# A nanobody against a single-stranded DNA-binding protein

The target is a single-stranded DNA-binding protein from Bacteroidota, one of a family that coats exposed DNA during replication and repair. The nanobody's site centers on a largely hydrophobic stretch of beta strands and an adjoining loop.

Target sequence: MRGMNRVMLVGNLGKDPEVKILGDGISVARIQLATTEVFRDKDGTAKADTQWHTVIFWRGLAELAGKYLRKGSLVYVEGKMRYRKYEDKEGVMRYVAEVMANHLLMLDKRMSESKVDDSVEELLPF

Starting nanobody: QVQLQESGGGLVQAGGSLRLSCAASGNISSNSPMGWYRQAPGKEREFVAAILSGDITLYADSVKGRFTISRDNAKNTVYLQMNSLKPEDTAVYYCASGFLRYWGQGTQVTVSS

Structure prediction before any mutation:
Amino acid sequence: MRGMNRVMLVGNLGKDPEVKILGDGISVARIQLATTEVFRDKDGTAKADTQWHTVIFWRGLAELAGKYLRKGSLVYVEGKMRYRKYEDKEGVMRYVAEVMANHLLMLDKRMSESKVDDSVEELLPF
Amino acid sequence: QVQLQESGGGLVQAGGSLRLSCAASGNISSNSPMGWYRQAPGKEREFVAAILSGDITLYADSVKGRFTISRDNAKNTVYLQMNSLKPEDTAVYYCASGFLRYWGQGTQVTVSS
């Protein structure tokens, strides 16, 4: 029996995507995605619980994220959780949880905000 | 390769109904997220409705309660049932895959007053 690892998020970007091109030419993009849920506390007062998620896009999806997404963009992302650790410049161990996305839908009116080069015709891998 | 083909547009009187279809072909998962978008003359393309993995649906506020998105995974087809149509709904309607890379060519919906 194999496990299941699926994450689905709807939320807003907290800042513009960070896009890098790696040494082998592969694009990677990172976004900070906020999801907000409203609930009532013990006193009946309405509260908001906002959680922040790091979402990683690779290759063509990274390029699309860089072209279309901006601070405040409302998106649906789907992917899998990945947990990793690394040592920072000061020698401190850091622990991160990331969503490795393989689906992206834009859910707001900002699709044409930046001009897009339509020369890309290839099917993106996933 | 993914190809998307919209159909079902046309001319309808205000208050009327239309059902749009988006047939997907090629290498696409039957449970992939799909969306409907629209573009009126002189305006930016805007989100209308989406159907996500697990058949969770999302709607723009302007269409909530009037439009229903659904799909038939056996036919790889997504539908947009549009009821209580208004002249403001006049636009070219496009379907898109969850990668936003693949769009159909669009189908015109015109709502007369």

Residues are numbered sequentially along each chain, without an antibody numbering scheme. Every structure here is predicted, and every outcome comes from comparing computed interfaces, with nothing measured in the laboratory.

At the start, all three of the binder's variable loops (CDR1, CDR2 and CDR3) meet the target, around Y76, E78 and H103 to M106. The binder's framework reaches target M106, L107, K109 and M111. Each round alters the current lead, meaning the best design so far, and is judged against it.

## The CDR loops along the target's strands

Round 1. What does the replacement L52E in CDR2 do?

Prediction: It is strongly disfavored by the calculation. Binder L52 rests against target Y76, whereas the glutamate variant cannot be placed reliably. A likely reason is the cost of burying a charge on a nonpolar patch.

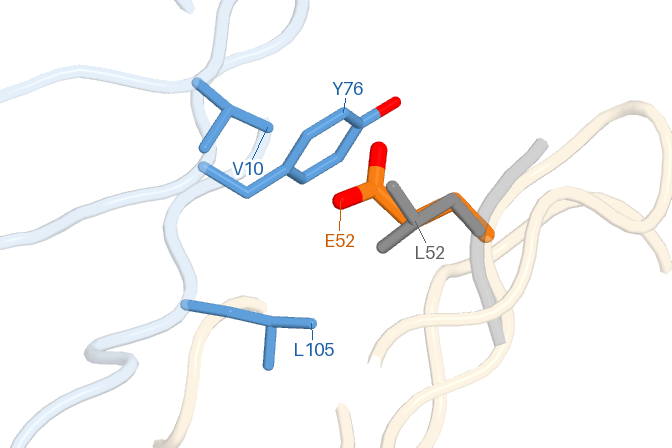
L52E beside target V10, Y76 and L105, with the old side chain gray, the new one orange and target residues blue. The close-ups each come from a single predicted structure, whose polar contacts are dashed; the description keeps to bonds found in a majority of the models.

Round 2. How do P33V in CDR1 and L52Y in CDR2 fare together?

Prediction: The pair comes out far behind. In the current lead, binder P33 nestles against target Y76, H103 and L105, with binder L52 sharing Y76. No dependable arrangement emerges for the variant. Losing proline's compact ring or adding tyrosine's bulk could each spoil the fit.

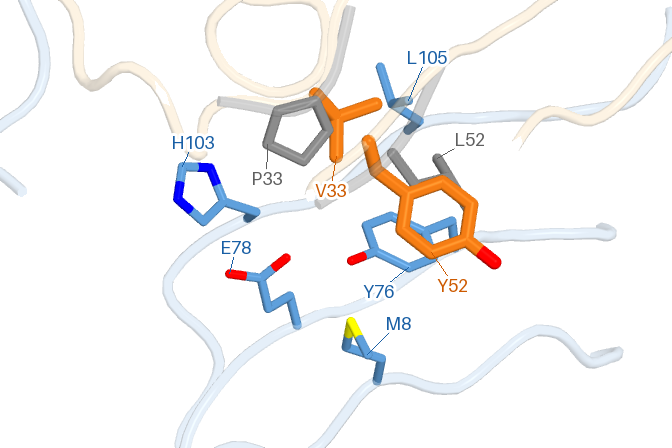
P33V and L52Y near target Y76, E78, H103 and L105.

Round 3. What follows from G98I in CDR3?

Prediction: Predicted affinity decreases sharply. Binder G98 makes a backbone-to-backbone hydrogen bond with target L104, and with isoleucine the binding mode becomes uncertain. Glycine probably lets the two backbones approach more closely than a branched side chain allows.

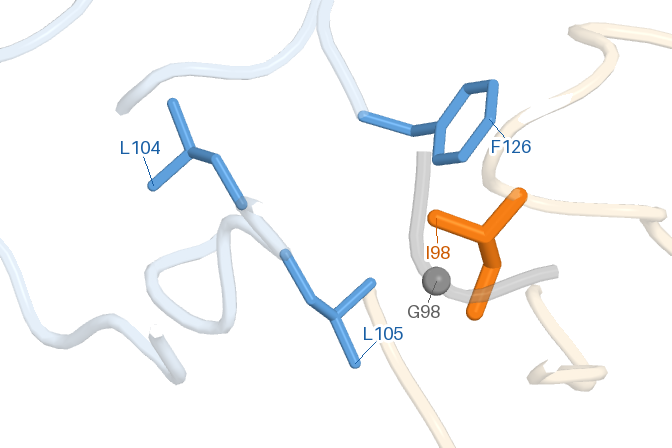
G98I with target L104, L105 and F126.

## The CDR2 and CDR3 sides of the interface

Round 4. What happens with S29T in CDR1 and L100Y in CDR3?

Prediction: The variant is favored by the calculation and becomes the current lead. Neither serine nor threonine at binder position 29 holds a consistent contact. Binder L100 lay against target M106, while Y100 lies against G60 and L61. The broad ring may suit that neighboring surface, although the two replacements are not tested separately.

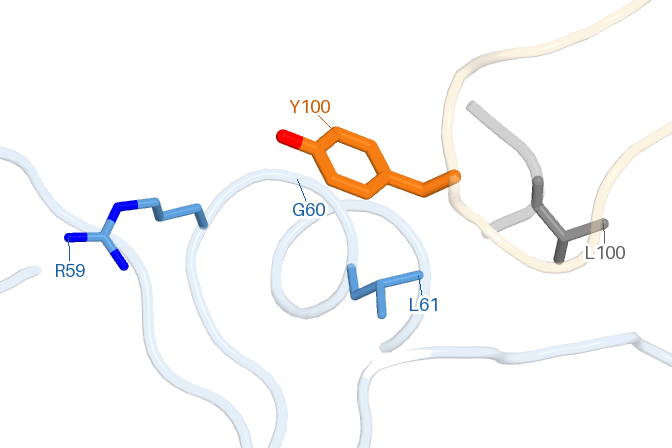
L100Y with target R59, G60 and L61.

Round 5. How does A50I in CDR2 compare?

Prediction: It is expected to be a weaker binder, so A50 stays. The alanine only grazes target L105 and L107; isoleucine presses on L107, and the binder shifts. Binder L58 trades target L107 for V10, and binder F99 gains target Y76 and L105. However, binder P33 leaves target H103, and binder S53 loses its hydrogen bond to target E78. The added bulk seems to push the binder out of register.

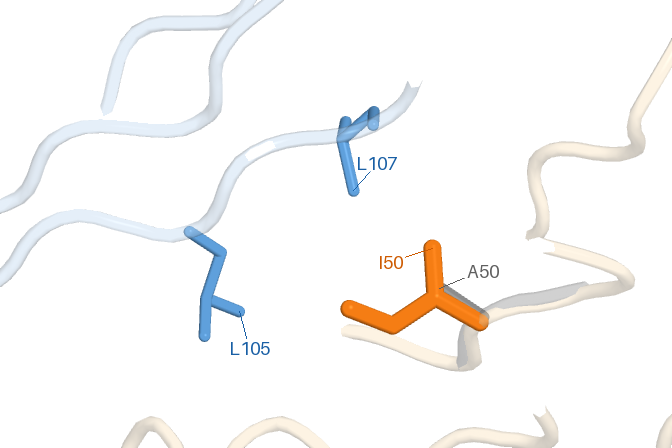
A50I next to target L105 and L107.

Round 6. What is the effect of L52T in CDR2 with G98V in CDR3?

Prediction: Together they are predicted to diminish binding greatly. Binder T52 still meets target Y76, but binder V98 leans on target H103 and gives up the backbone bond to L104. Binder L58 gains target Y76, and binder Y100 gains packing and a hydrogen bond with target M106. These additions apparently cannot make up for the lost backbone pairing, though threonine may also carry a cost.

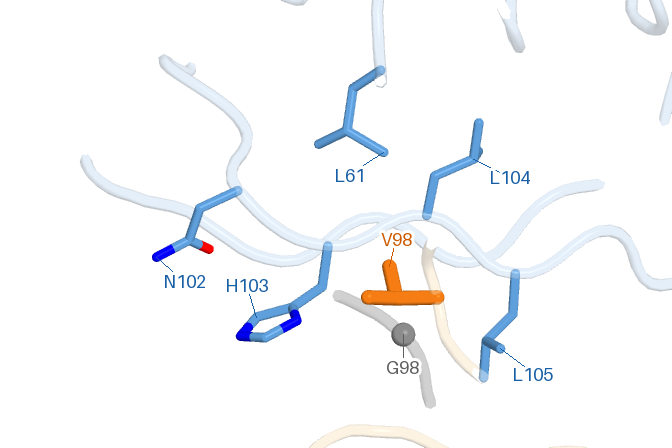
G98V among target L61, H103, L104 and L105.

Round 7. Where do G98P and Y100I, both in CDR3, leave the design?

Prediction: It falls far behind. The current lead uses these positions to bond with target L104 and cover G60 and L61, but the variant finds no convincing placement. Proline restricts the backbone and lacks an amide hydrogen, which could disrupt the pairing whatever isoleucine contributes.

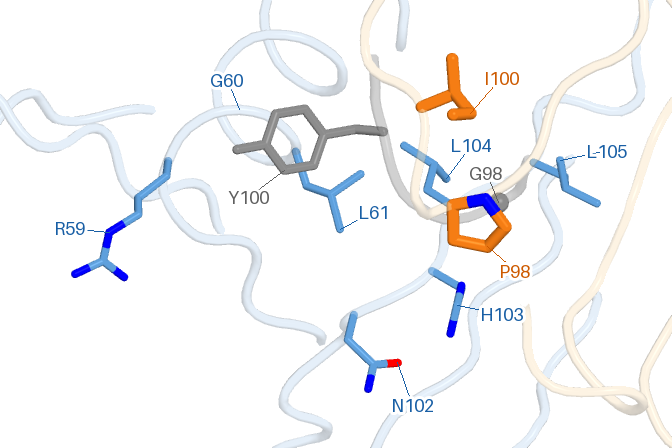
G98P and Y100I near target G60, L61, H103 and L104.

Round 8. What about L52W in CDR2 with G98H in CDR3?

Prediction: A much weaker binder is expected. The modelled complex is too uncertain to show what becomes of the contacts with target Y76 and L104. Both replacements add rings where smaller residues sat against the target, so crowding is plausible at either.

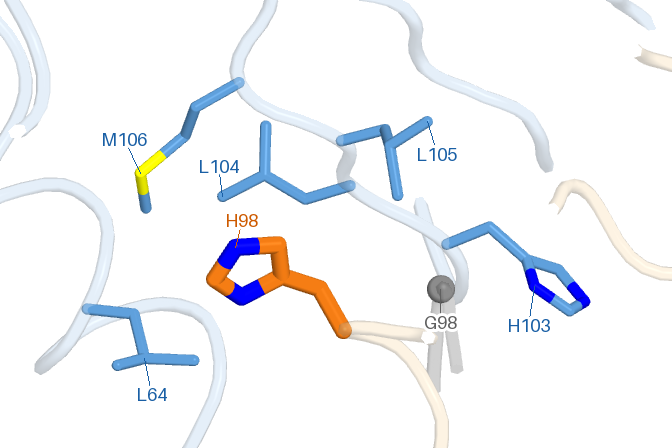
G98H with target L64, H103, L104, L105 and M106.

Round 9. How does the design respond to A50E in CDR2 and Y100V in CDR3?

Prediction: Predicted affinity drops steeply. Binder A50 sits at the edge of target L105 and L107, and binder Y100 covers target G60 and L61; the variant has no trustworthy geometry to compare. A charge beside two leucines is probably costly, and valine may be too short to stand in for tyrosine.

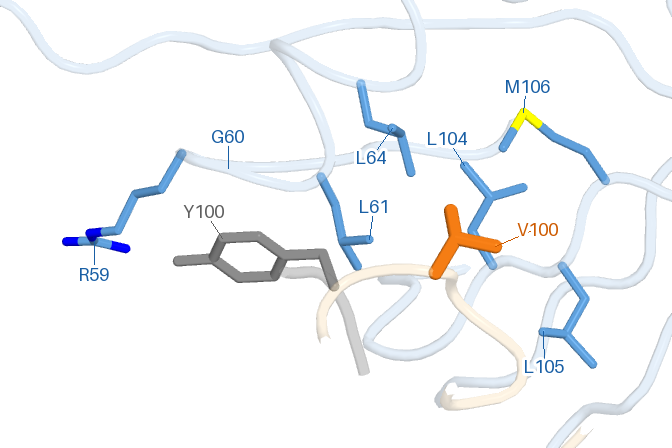
Y100V near target G60, L61, L64 and M106.

Round 10. What comes of L52V in CDR2 and F99A in CDR3?

Prediction: This pair comes out ahead, and both replacements are carried forward. Binder V52 keeps leucine's contact with target Y76. Binder F99 was only brushing target N102 and H103, and A99 does much the same while also skimming L61. The phenyl ring appears dispensable, but the contacts do not explain the gain or show which replacement supplies it.

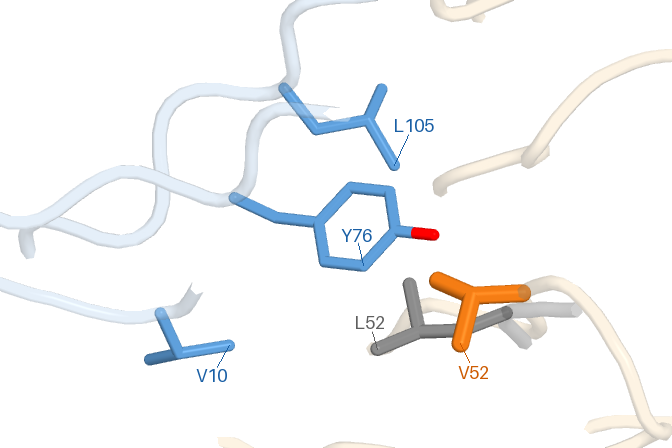
L52V beside target V10, Y76 and L105.

## Around target L104 and L105

Round 11. What does G35L in CDR1 change?

Prediction: The calculation disfavors it heavily. Binder G35 scarcely reaches target L105, while leucine makes full contact. The binder moves, however, separating its P33, E44 and R45 from target Y76, S112 and F126, respectively. The new side chain seems to act as a wedge.

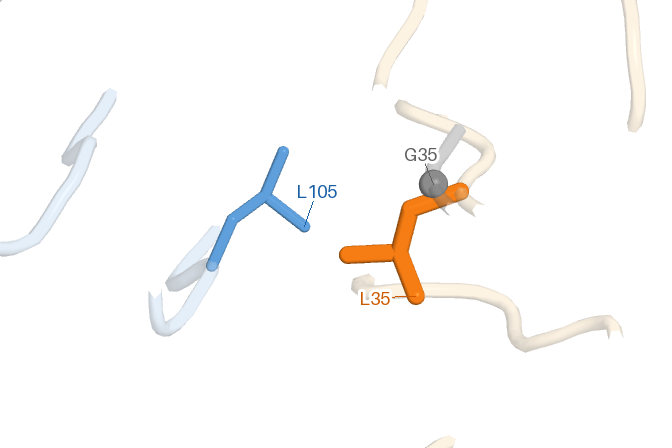
G35L next to target L105.

Round 12. How do P33F in CDR1 and R101G in CDR3 perform?

Prediction: They come out well behind the current lead. Binder F33 retains target Y76 and H103 but exchanges L105 for E78. Binder R101 lay against target L64 and L124, whereas glycine hardly reaches L124. Binder I56 picks up target M8, but binder G98 loses its backbone bond, and binder R45 and W103 leave target F126. The larger ring may pry the backbones apart, or the new glycine may loosen CDR3.

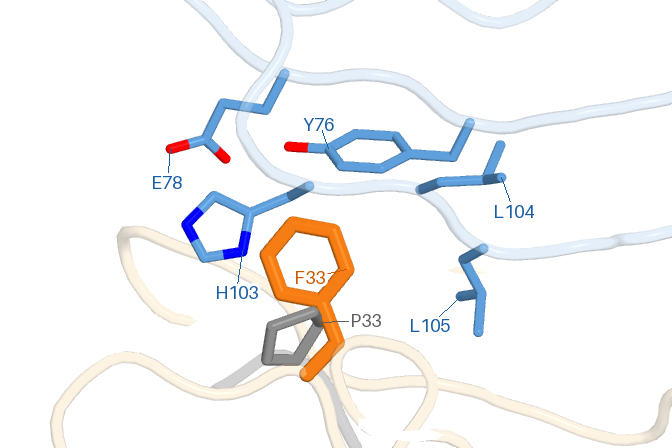
P33F among target Y76, E78, H103 and L105.

Round 13. What results from the adjacent CDR3 replacements S97R and G98L?

Prediction: There is a large decrease in predicted affinity. Binder S97 lightly touches target L105, while arginine finds no lasting partner. Binder L98 merely skims target L104 and L105, without glycine's hydrogen bond. The binder also shifts, and its E44 leaves target S112. This again suggests that a side chain at position 98 obstructs backbone pairing.

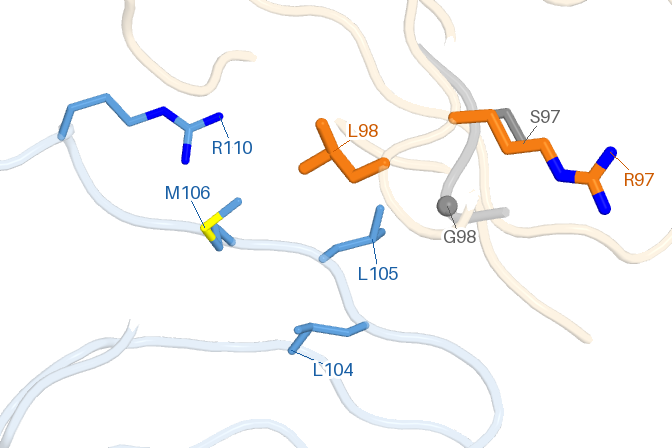
S97R and G98L with target L104, L105, M106 and R110.

Round 14. What if G98L is paired with R101S, also in CDR3?

Prediction: This combination is strongly disfavored. The original residues supply the bond to target L104 and contacts with L64 and L124, and the variant cannot be positioned with confidence. Losing glycine is the likelier cause, given round 3, but serine's share is unknown.

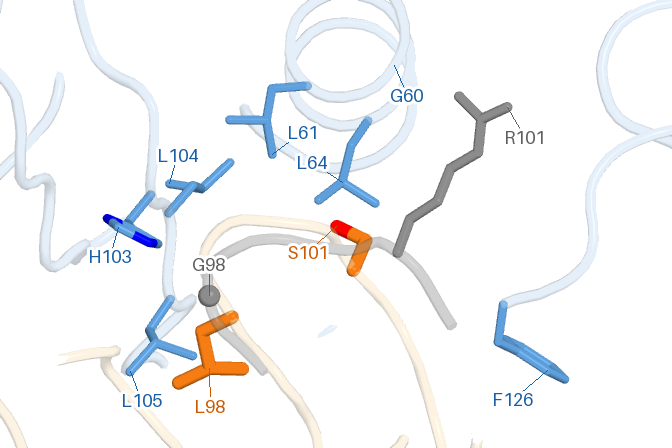
G98L and R101S near target L64, L104, L105 and F126.

Round 15. How do G35N in CDR1 and V52M in CDR2 turn out?

Prediction: The variant is expected to be a far weaker binder. Binder N35 settles against target L105, which glycine only grazed, and binder M52 keeps valine's contact with target Y76. The contacts reveal no clear cause. Asparagine may crowd position 35 as leucine seemed to, or the longer methionine may fit less well.

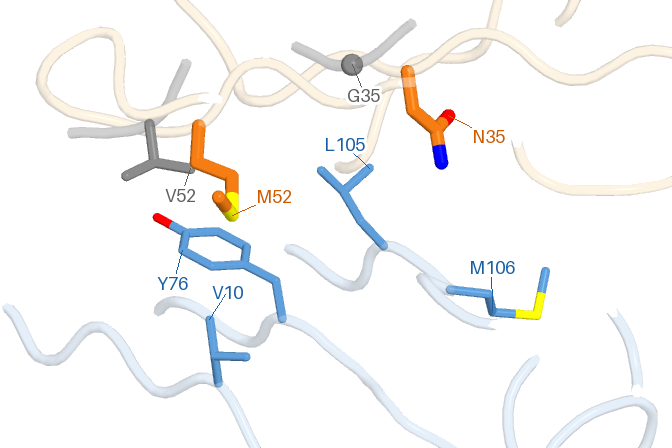
G35N and V52M with target V10, Y76, L105 and M106.

## The CDR3 and CDR1 flanks

Round 16. What is the effect of R101E in CDR3?

Prediction: It is predicted to boost binding and joins the current lead. Arginine lay against target L64 and L124. Glutamate keeps L64, forms a salt bridge with target K67, and both packs against and hydrogen-bonds to target Y68. Elsewhere, the backbone of binder N31 gains a hydrogen bond to target H103, while binder R45 and W103 release target F126. A negative charge probably complements this lysine-bearing helix better than a positive one.

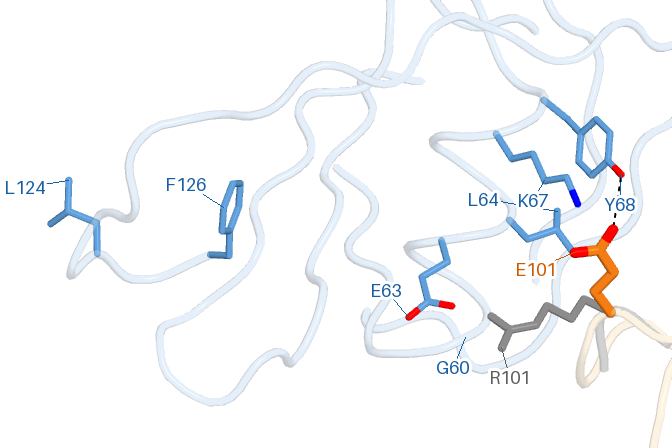
R101E with target L64, K67, Y68, L124 and F126.

Round 17. What do S32T in CDR1 and A99F in CDR3 bring?

Prediction: Predicted affinity decreases. Binder S32 hydrogen-bonds to target H103, but threonine makes only glancing contact, and the bond from binder N31 also disappears. Binder F99 engages that histidine more than alanine did, through packing and a backbone hydrogen bond. This apparently fails to repay the losses in CDR1.

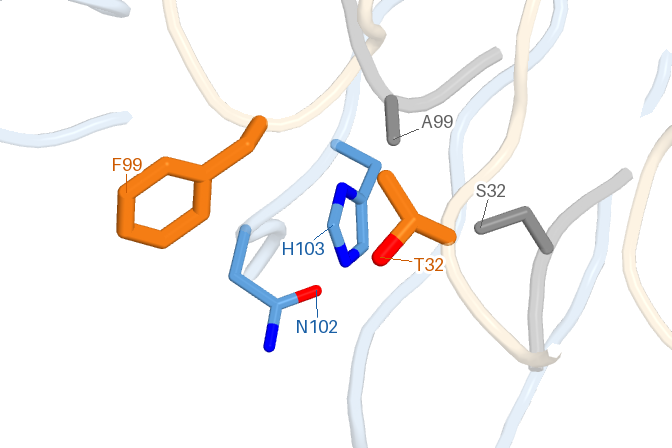
S32T and A99F beside target N102 and H103.

Round 18. How do S32G and A99I fare at the same positions?

Prediction: The variant comes out behind and is set aside. Binder I99 rests on target H103, which alanine only brushed, but glycine lacks serine's hydroxyl, and the bonds from binder positions 32 and 31 are lost again. Either removing serine or enlarging position 99 could be responsible.

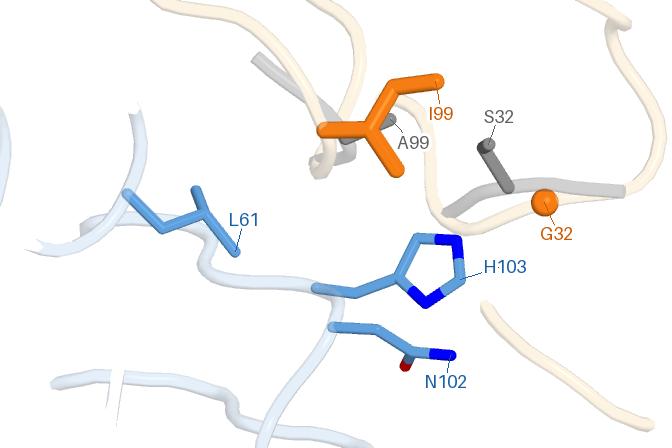
S32G and A99I with target L61, N102 and H103.

## The whole interface

The best design overall is the lead from round 16, carrying S29T, L52V, F99A, L100Y and R101E. It comes out far ahead of the starting nanobody in the prediction, and its interface is modelled with confidence.

Final nanobody: QVQLQESGGGLVQAGGSLRLSCAASGNITSNSPMGWYRQAPGKEREFVAAIVSGDITLYADSVKGRFTISRDNAKNTVYLQMNSLKPEDTAVYYCASGAYEYWGQGTQVTVSS

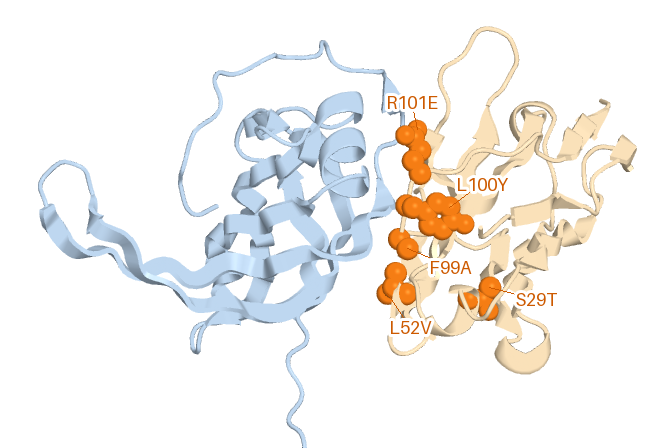
The final complex, with the target pale blue, the binder pale orange and side chains that differ from the start as orange spheres.

The predictions favor a binder that lies close against the target's strands. Binder G98 pairs with the backbone of target L104, binder P33 fits against target Y76, H103 and L105, and a compact hydrophobic residue such as valine at binder position 52 also covers Y76. Binder Y37, E44, R45, E46, F47, L58 and W103 extend the interface over target M106, L107, K109, M111 and S112, though none of them is varied here.

Around this core, the favored design has well-matched polar groups. Glutamate at binder position 101, facing target K67 and Y68, is the only gain traced to a single replacement. Binder S32 and the N31 backbone bond to target H103, and binder S53 to target E78. Binder T29, V52, A99 and Y100 are supported only as members of pairs, and neither T29 nor Y100 is among the final design's main contacts.

The predictions argue against replacing binder G98, adding bulk at positions 35 or 50, or putting a negative charge at 52. Paired replacements also suggest keeping P33 and S32, and avoiding a charge at 50, large rings at 52 and bulky residues at 99. On this target, extra contact from a larger side chain is often predicted to come at the expense of hydrogen bonds and packing already in place.